# Tracing an antibody Fv interface with a bacterial DUF4258 protein

The target, a bacterial DUF4258 domain-containing protein (possibly one domain of it): MKHTHYFETDVLHRRPEIKLEWLEEAILYPDKKAVQENGRIRFWKWIDEAQKYLRVITLEDGETIHNAFFDRGFKR

The starting Fv: VH: EVKLLESGGGLVKPGGSLKLSCTASGITVSKNAMSWVRQIPEKRLEWVASILVSGKTNYPDSVAGRFTISRDNVRNILYLQMSSLRSEDTALYYCARFHPTNYWGQGTLVTVSS VL: DIVMTQAAFSNPVTLGTSASISCRSTKSLEIADGFNNLYWYLQKPGQSPQLLIYQGSKRASGVPNRFSSSGSGTDFTLRISRVEAEDVGVYYCAQQLKRRLTFGGGTKLEIK

The predicted pose of the binder on its target:
Amino acid sequence: MKHTHYFETDVLHRRPEIKLEWLEEAILYPDKKAVQENGRIRFWKWIDEAQKYLRVITLEDGETIHNAFFDRGFKR
Amino acid sequence: EVKLLESGGGLVKPGGSLKLSCTASGITVSKNAMSWVRQIPEKRLEWVASILVSGKTNYPDSVAGRFTISRDNVRNILYLQMSSLRSEDTALYYCARFHPTNYWGQGTLVTVSS
Amino acid sequence: DIVMTQAAFSNPVTLGTSASISCRSTKSLEIADGFNNLYWYLQKPGQSPQLLIYQGSKRASGVPNRFSSSGSGTDFTLRISRVEAEDVGVYYCAQQLKRRLTFGGGTKLEIK
């Protein structure tokens, strides 16, 4: 999986509980997605192990992971 | 250029086993979600296995417990181990990658017959 | 278990005219406004399937703009304007929600 320098050096260290398989599943099998004004893409996936929605944000290519976190405010 | 080449198909009796291979070039199988899809000649397509970059596997109920997808990351080969084969498993088996873009092999024919 | 349903044959069309192929799913494929988890494939005789449309309406690379897809939720239509002889084959719709990929039964495009 591709990821930005920010994701590798900051996000992964701040949120070590996020599993790489969850990131992959959110991109491949999202429950919801949206395009931001800057072209970046948001993916949401329910994570059974965590009982929370994971938000994954990629660059405009839909592949390069930029950010990820549990989105407590997201309602399906 | 991406190429996927399936092999290992053939004739096998019901209850038998067979291992299919997919040799990949131009992509790295360990860095892509990879799938097997089968097609009964001139009929519907059916997905039968996927393996994710994480190593997690998925199967439909029709083959769960009988088929196992795996990979050799050194040799860059995707496998499908099939066991307890039935006549309805007769099909052309494709190796495929669906994301971010689609690549399909040419398929290898498996015939399950008495 | 999402079932994808297609008629086995399209209405025959004359070369240069338009064709439409329908697909229905048993559950909504919408994952965002303008995004549906719907794919269209063409399988030409003797070839492996090739992707035509992804995400409900986006054309795959190299696919002519005479191919388009419309619809949302459970009902989708692939439209082919100015049908050419090379468009002959079987058209499949597919979906990939919940880690399960399912295909429709295929619709054979007939000329004349």

The site spans a target helix bearing Glu21, Glu24, Glu25 and Leu28, a loop with Tyr29 and Pro30, and a strand from Asp31 to Val35. Target Lys45 and Glu63 also border the Fv. Numbering is sequential along each chain and follows no antibody scheme.

At the start, CDR-H2 faces the acidic helix, while in CDR-H3, VH His99 rests on target Leu28 and VH Pro100 on target Glu63. CDR-L1 meets the strand, and CDR-L3 reaches target Glu25 and Tyr29. All structures and effects on binding here come from computation, and none has been measured.

## Trial 1: VH L52G

The VH L52G swap is predicted to weaken binding. Leu52, in CDR-H2, lies against target Glu24, and with glycine there the complex can no longer be modelled reliably. Losing the side chain probably removes useful packing and may also loosen the loop. The starting design remains the baseline.

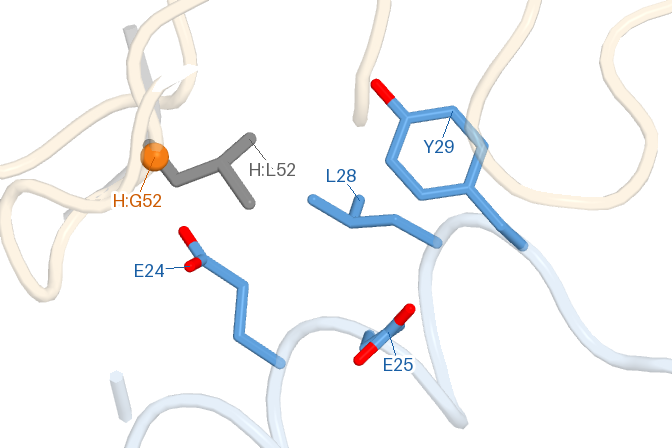
VH L52G near target Glu24, Glu25, Leu28 and Tyr29, with the old side chain in gray, the new one in orange and target residues in blue. The close-ups each come from a single predicted structure, whose polar contacts are dashed; only those that persist from model to model count as bonds in the text.

## Trial 2: VL L97M

With VL L97M, computed binding is essentially unchanged. Neither leucine nor the more flexible methionine keeps a lasting contact with the target from this CDR-L3 position, which fits the neutral result. The swap is not kept.

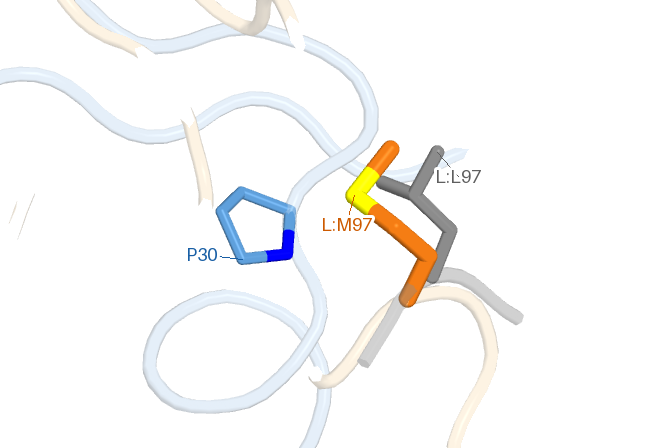
VL L97M with target Pro30.

## Trial 3: VL F35W

VL F35W is predicted to be neutral. In CDR-L1, Phe35 leans on target Val35, whereas the larger tryptophan leans on target Lys33. One patch of contact seems to replace another with no net gain, so the baseline stands.

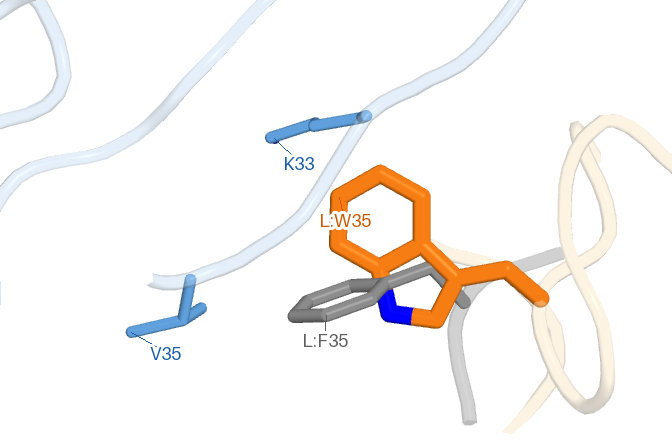
VL F35W beside target Lys33 and Val35.

## Trial 4: VH L52F and VL R99K

Combining VH L52F with VL R99K makes the modelled interaction weaker. In the baseline, VH Leu52 contacts target Glu24, while VL Arg99 forms a salt bridge with target Glu25 and lies against target Tyr29. The variant has no trustworthy placement on the target. Phenylalanine adds bulk, and lysine keeps the charge but lacks arginine's flat guanidinium group. Either could be responsible, and both are dropped.

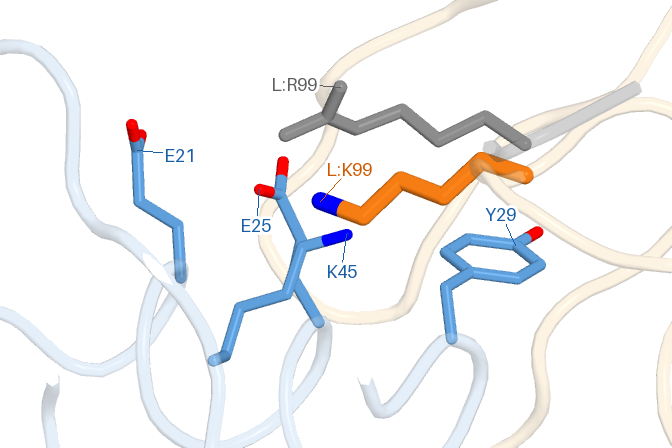
VL R99K, laid onto the earlier design's pose, with target Glu21, Glu25, Tyr29 and Lys45.

## Trial 5: VH L52H

Computed binding goes down with VH L52H. Leucine's contact with target Glu24 gives way to an uncertain binding arrangement, so histidine's contacts cannot be read. A polar ring may be a poor substitute for a branched aliphatic side chain here. Leu52 stays.

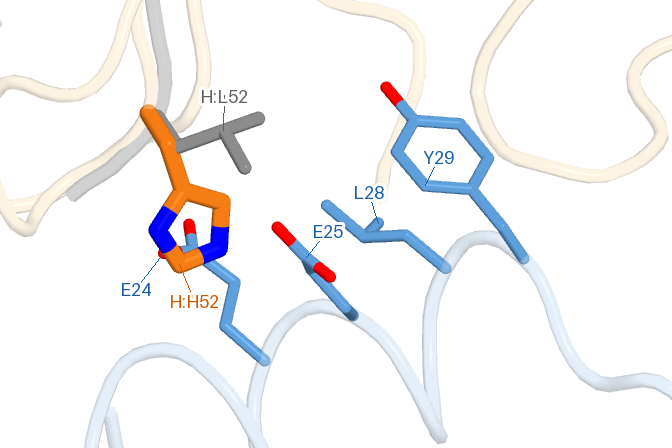
VH L52H, laid onto the earlier design's pose, with target Glu24, Glu25, Leu28 and Tyr29.

## Trial 6: VL I31L and VL F35I

Together, VL I31L and F35I are predicted to strengthen binding. Ile31 only grazes the target from Pro30 to Lys33. Leu31 settles against target Pro30 and Lys33, and its backbone forms a hydrogen bond with the backbone of that lysine. Meanwhile, VL Ile35 keeps only a faint contact with target Val35.

Moving the side-chain branch away from the backbone at VL position 31 may let CDR-L1 approach the strand more closely, although the two swaps cannot be credited separately. The pair enters the baseline.

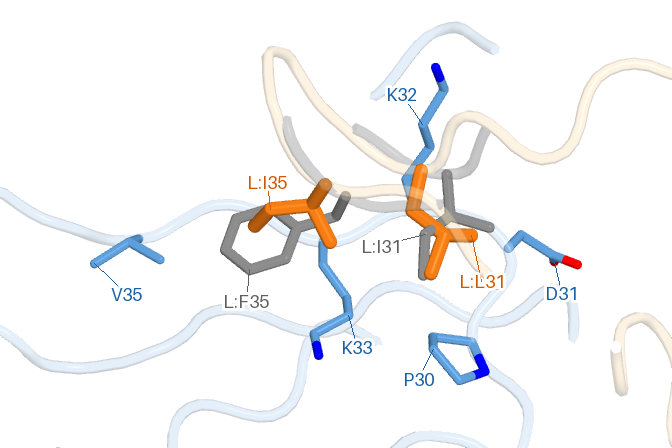
VL I31L and F35I along target Pro30, Asp31, Lys32, Lys33 and Val35.

## Trial 7: VH V53R

VH V53R is predicted to be deleterious. Val53 both touches target Glu24 and hydrogen-bonds to it through its own backbone. Arginine would complement the glutamate's charge, yet the model finds no dependable way to seat this variant. The long side chain may disturb the close approach that a backbone hydrogen bond needs. Valine is retained.

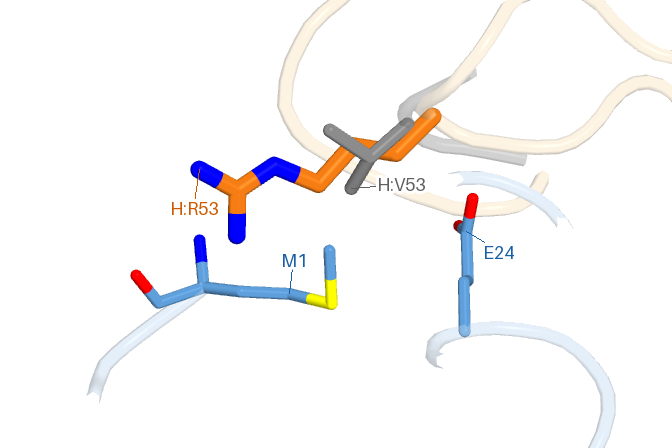
VH V53R with target Met1 and Glu24.

## Trial 8: VH S54D and VL L31K

The modelled interaction gets much weaker with VH S54D and VL L31K. In the baseline, VH Ser54 rests on target Glu21 and hydrogen-bonds to target Glu24, while VL Leu31 fits against target Pro30 and Lys33. The variant's position on the target is unresolved. Each swap puts a charge near target residues of the same sign, so repulsion is plausible at either place. Neither is carried forward.

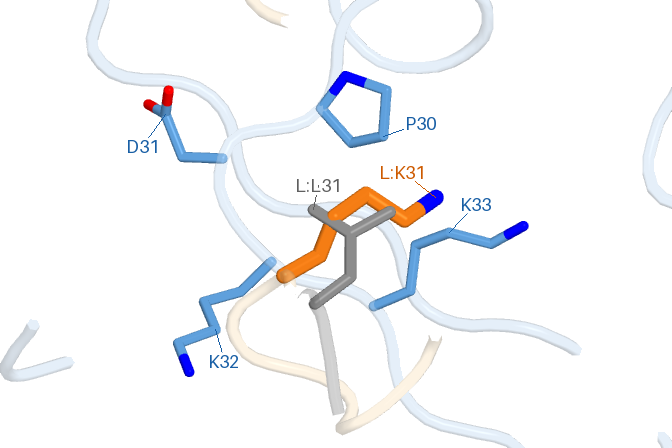
VL L31K, laid onto the earlier design's pose, with target Pro30, Asp31, Lys32 and Lys33.

## Trial 9: VL R100P

Computed binding goes up with VL R100P. Neither residue makes a persistent target contact from this CDR-L3 position, but the surroundings shift. VL Leu101 now meets target Tyr29, VH Leu52 trades target Tyr29 for Glu25, and VL Arg99 is no longer close to the like-charged target Lys45.

Proline restricts the backbone and here also removes a positive charge, so it may help indirectly by positioning its neighbors. It joins the baseline.

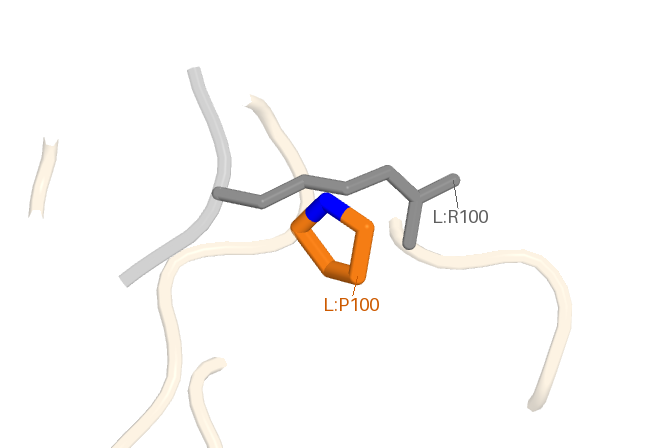
VL R100P, with no target residue close enough to be drawn.

## Trial 10: VL A32G and VL D33P

The swaps VL A32G and D33P are predicted to be beneficial as a pair. VL position 32 just brushes target Lys33 before and after, and VL position 33 stays out of regular contact. Elsewhere, VL Ile35 gains packing against target Lys33, and VH Leu52 loses its contact with target Glu25.

A flexible glycine followed by a rigid proline may favor a CDR-L1 turn that presents Ile35 to the strand. Their individual contributions are unknown, and both become part of the baseline.

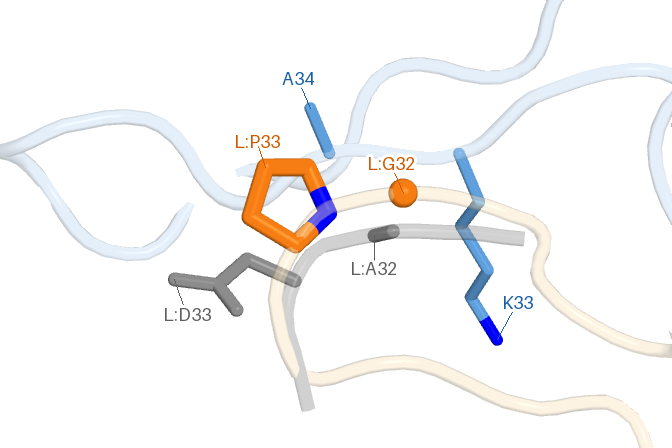
VL A32G and D33P near target Lys33 and Ala34.

## Trial 11: VH S54D

On its own, VH S54D is predicted to weaken binding sharply. Ser54 sits against target Glu21 and hydrogen-bonds to target Glu24 through both backbone and side chain. With aspartate, no convincing complex emerges, probably because a carboxylate beside two glutamates replaces a hydrogen-bond donor with repulsion.

This swap could be enough to explain trial 8, which leaves the effect of VL L31K unknown. The baseline keeps serine.

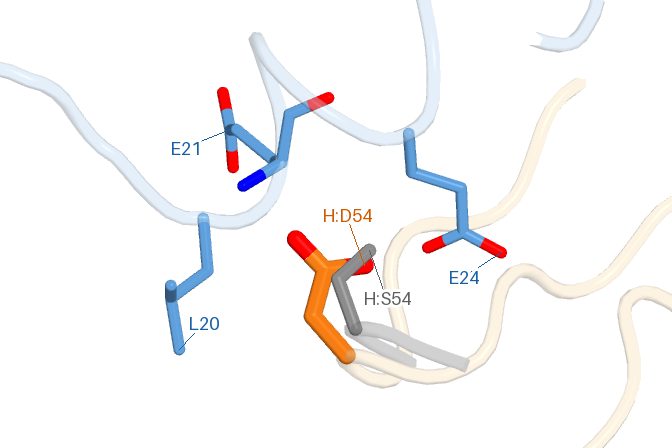
VH S54D beside target Leu20, Glu21 and Glu24.

## Trial 12: VL L97M

On the current baseline, VL L97M makes the modelled interaction stronger. Leu97 only skims target Tyr29 and Pro30, whereas methionine reaches far enough to lie against the proline ring. VL Leu31 gives up its own contact with that ring, VH Leu52 regains target Tyr29, and VL Arg99 is again near target Lys45.

The same swap is neutral in trial 2, so the intervening changes to CDR-L1 and CDR-L3 have probably brought this position within useful reach. Met97 is adopted.

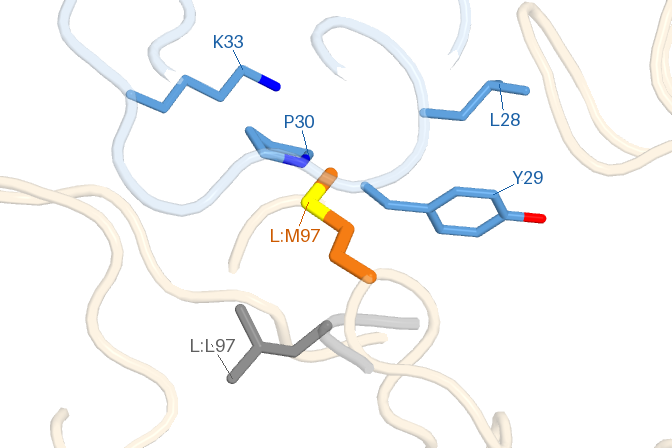
VL L97M with target Leu28, Tyr29, Pro30 and Lys33.

## Trial 13: VL G32D and VL M97Y

With VL G32D and M97Y, computed binding goes down. Where glycine hardly meets the strand, Asp32 makes a salt bridge with target Lys32 and contacts target Lys33 and Ala34. VL Tyr97 hydrogen-bonds to target Arg76 but loses methionine's hold on target Pro30. VL Ile35 also comes away from target Lys33 and Ala34, and VH Leu52 shifts from target Tyr29 to Glu25.

The new polar contacts apparently fail to repay the lost nonpolar packing, though neither swap can be singled out. The baseline is unchanged.

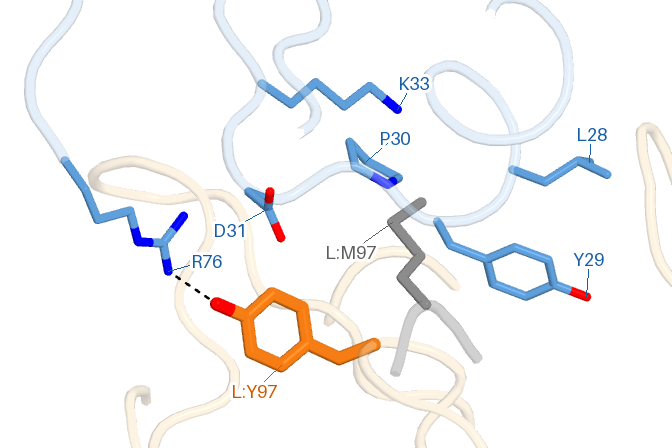
VL M97Y among target Leu28, Tyr29, Pro30, Asp31, Lys33 and Arg76.

## Trial 14: VH F98L

VH F98L leaves computed binding about level. Neither side chain engages the target consistently from this CDR-H3 position. VL Leu31 picks up target Pro30 and Lys32, while VL Met97 loses target Pro30 and VH Leu52 loses target Tyr29. These shifts may cancel, and the swap is set aside.

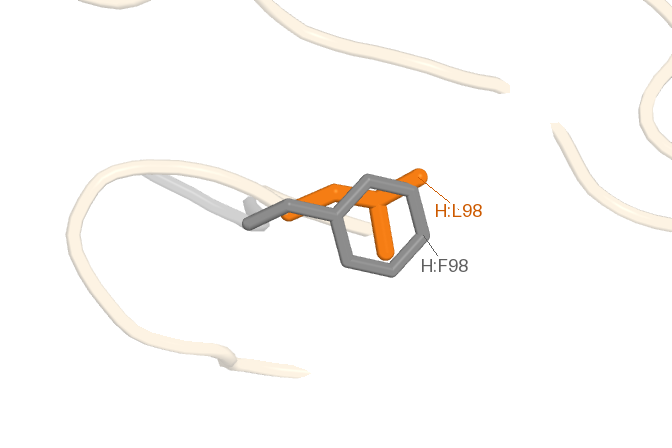
VH F98L, with no target residue near enough to be drawn.

## Trial 15: VH K31E and VH F98L

Pairing VH K31E with F98L is predicted to have no clear effect on binding. Neither position holds a target contact before or after, which may be why the charge reversal in CDR-H1 is tolerated. VH Val53 gains target Met1, VH Leu52 loses target Tyr29, and target Pro30 passes from VL Met97 to VL Leu31. Neither swap is kept.

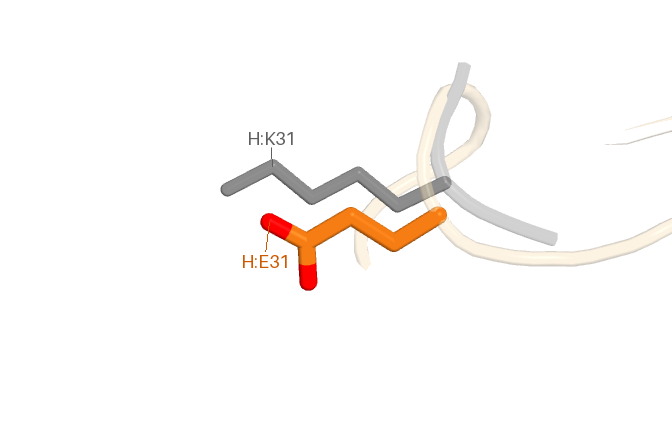
VH K31E, with no target residue within drawing range.

## Trial 16: VH L52Y and VL I35D

The modelled interaction gets weaker with VH L52Y and VL I35D. VH Tyr52 still touches target Glu24, exchanges target Tyr29 for Leu28, and hydrogen-bonds to target Glu25. VL Asp35 forms a salt bridge with target Lys33 in place of isoleucine's packing against Lys33 and Ala34.

The rest of CDR-H2 rearranges, gaining contacts with target Met1, Leu20 and Glu21, but VH Lys56 loses its salt bridge to target Glu25 and VH Val53 its packing against target Glu24. VL Met97 also leaves target Pro30. The new bonds seem to come at the expense of established contacts, with the blame impossible to divide. Both swaps are discarded.

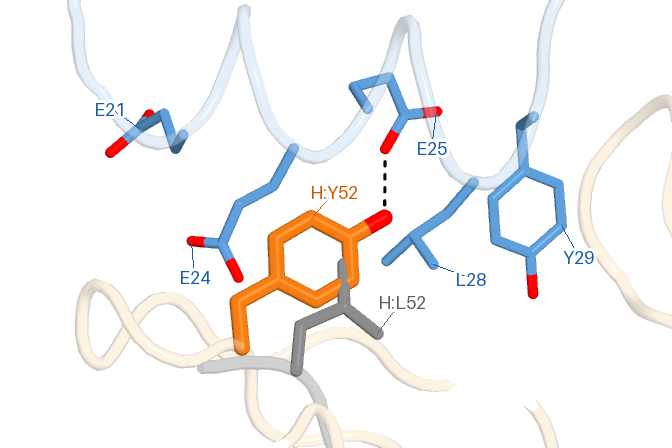
VH L52Y with target Glu21, Glu24, Glu25, Leu28 and Tyr29.

## Trial 17: VL R99Y

Computed binding goes down steeply with VL R99Y. Tyrosine preserves the contact with target Tyr29 and removes the like-charge pairing with target Lys45, but it cannot replace arginine's salt bridge to target Glu25. VL Leu31 gains target Pro30, while VH Leu52, VL Ile35 and VL Met97 each lose packing. The salt bridge appears to be worth more than the nearby repulsion costs, and Arg99 stays.

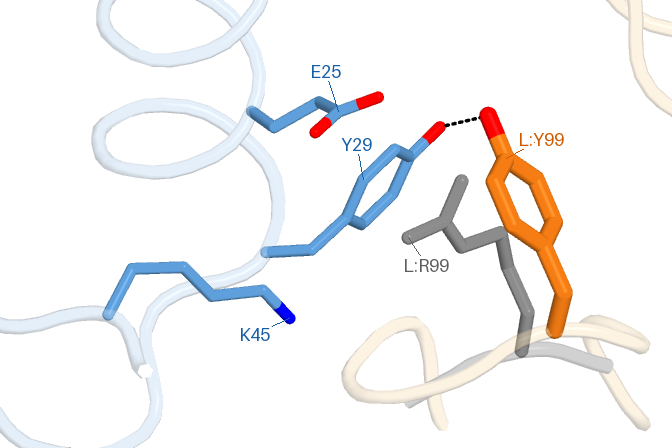
VL R99Y beside target Glu25, Tyr29 and Lys45.

## The resulting design

The best design is the baseline reached in trial 12, carrying VL I31L, A32G, D33P, F35I, L97M and R100P with VH unchanged. Its interface is modelled with confidence, and it is predicted to bind far more strongly than the starting Fv.

Its sequence: VH: EVKLLESGGGLVKPGGSLKLSCTASGITVSKNAMSWVRQIPEKRLEWVASILVSGKTNYPDSVAGRFTISRDNVRNILYLQMSSLRSEDTALYYCARFHPTNYWGQGTLVTVSS VL: DIVMTQAAFSNPVTLGTSASISCRSTKSLELGPGINNLYWYLQKPGQSPQLLIYQGSKRASGVPNRFSSSGSGTDFTLRISRVEAEDVGVYYCAQQMKRPLTFGGGTKLEIK

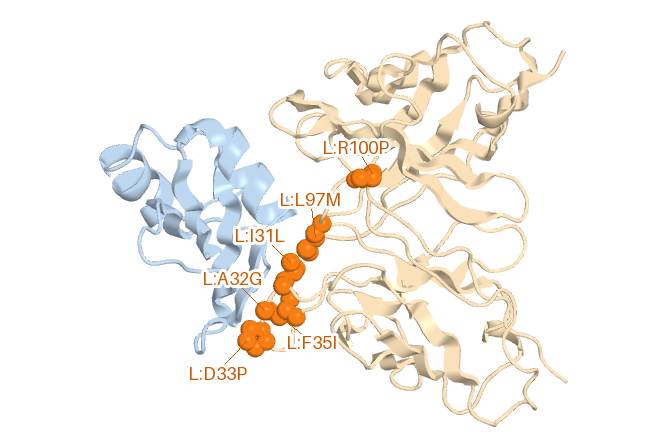
The whole final complex, with the target in pale blue, the binder in pale orange and side chains that differ from the start as orange spheres.

## What this target wants from a binder

At the acidic helix, the predictions favor aliphatic residues at VH 52 and 53 against target Glu24, and a small, neutral hydrogen-bond donor at VH 54. Target Glu25 pairs with VH Lys56 and VL Arg99, the latter also covering target Tyr29. VH His99 and Pro100 retain their contacts with target Leu28 and Glu63, though no swap tests them.

Along the loop and strand, the favored design uses nonpolar side chains: VL Leu31 with its backbone hydrogen bond to target Lys33, VL Ile35 against target Lys33 and Ala34, and VL Met97 against target Pro30. The VL Gly32–Pro33 pair and VL Pro100 probably help by shaping the loops.

The predictions argue most strongly against an acid at VH 54 and against giving up the VL Arg99 salt bridge. They also disfavor glycine or histidine at VH 52 and arginine at VH 53. Larger aromatic rings at VH 52 and acids in CDR-L1 fare poorly too, but are tested only alongside other swaps. On this surface, a new salt bridge or hydrogen bond is not expected to help if existing packing is lost to make it.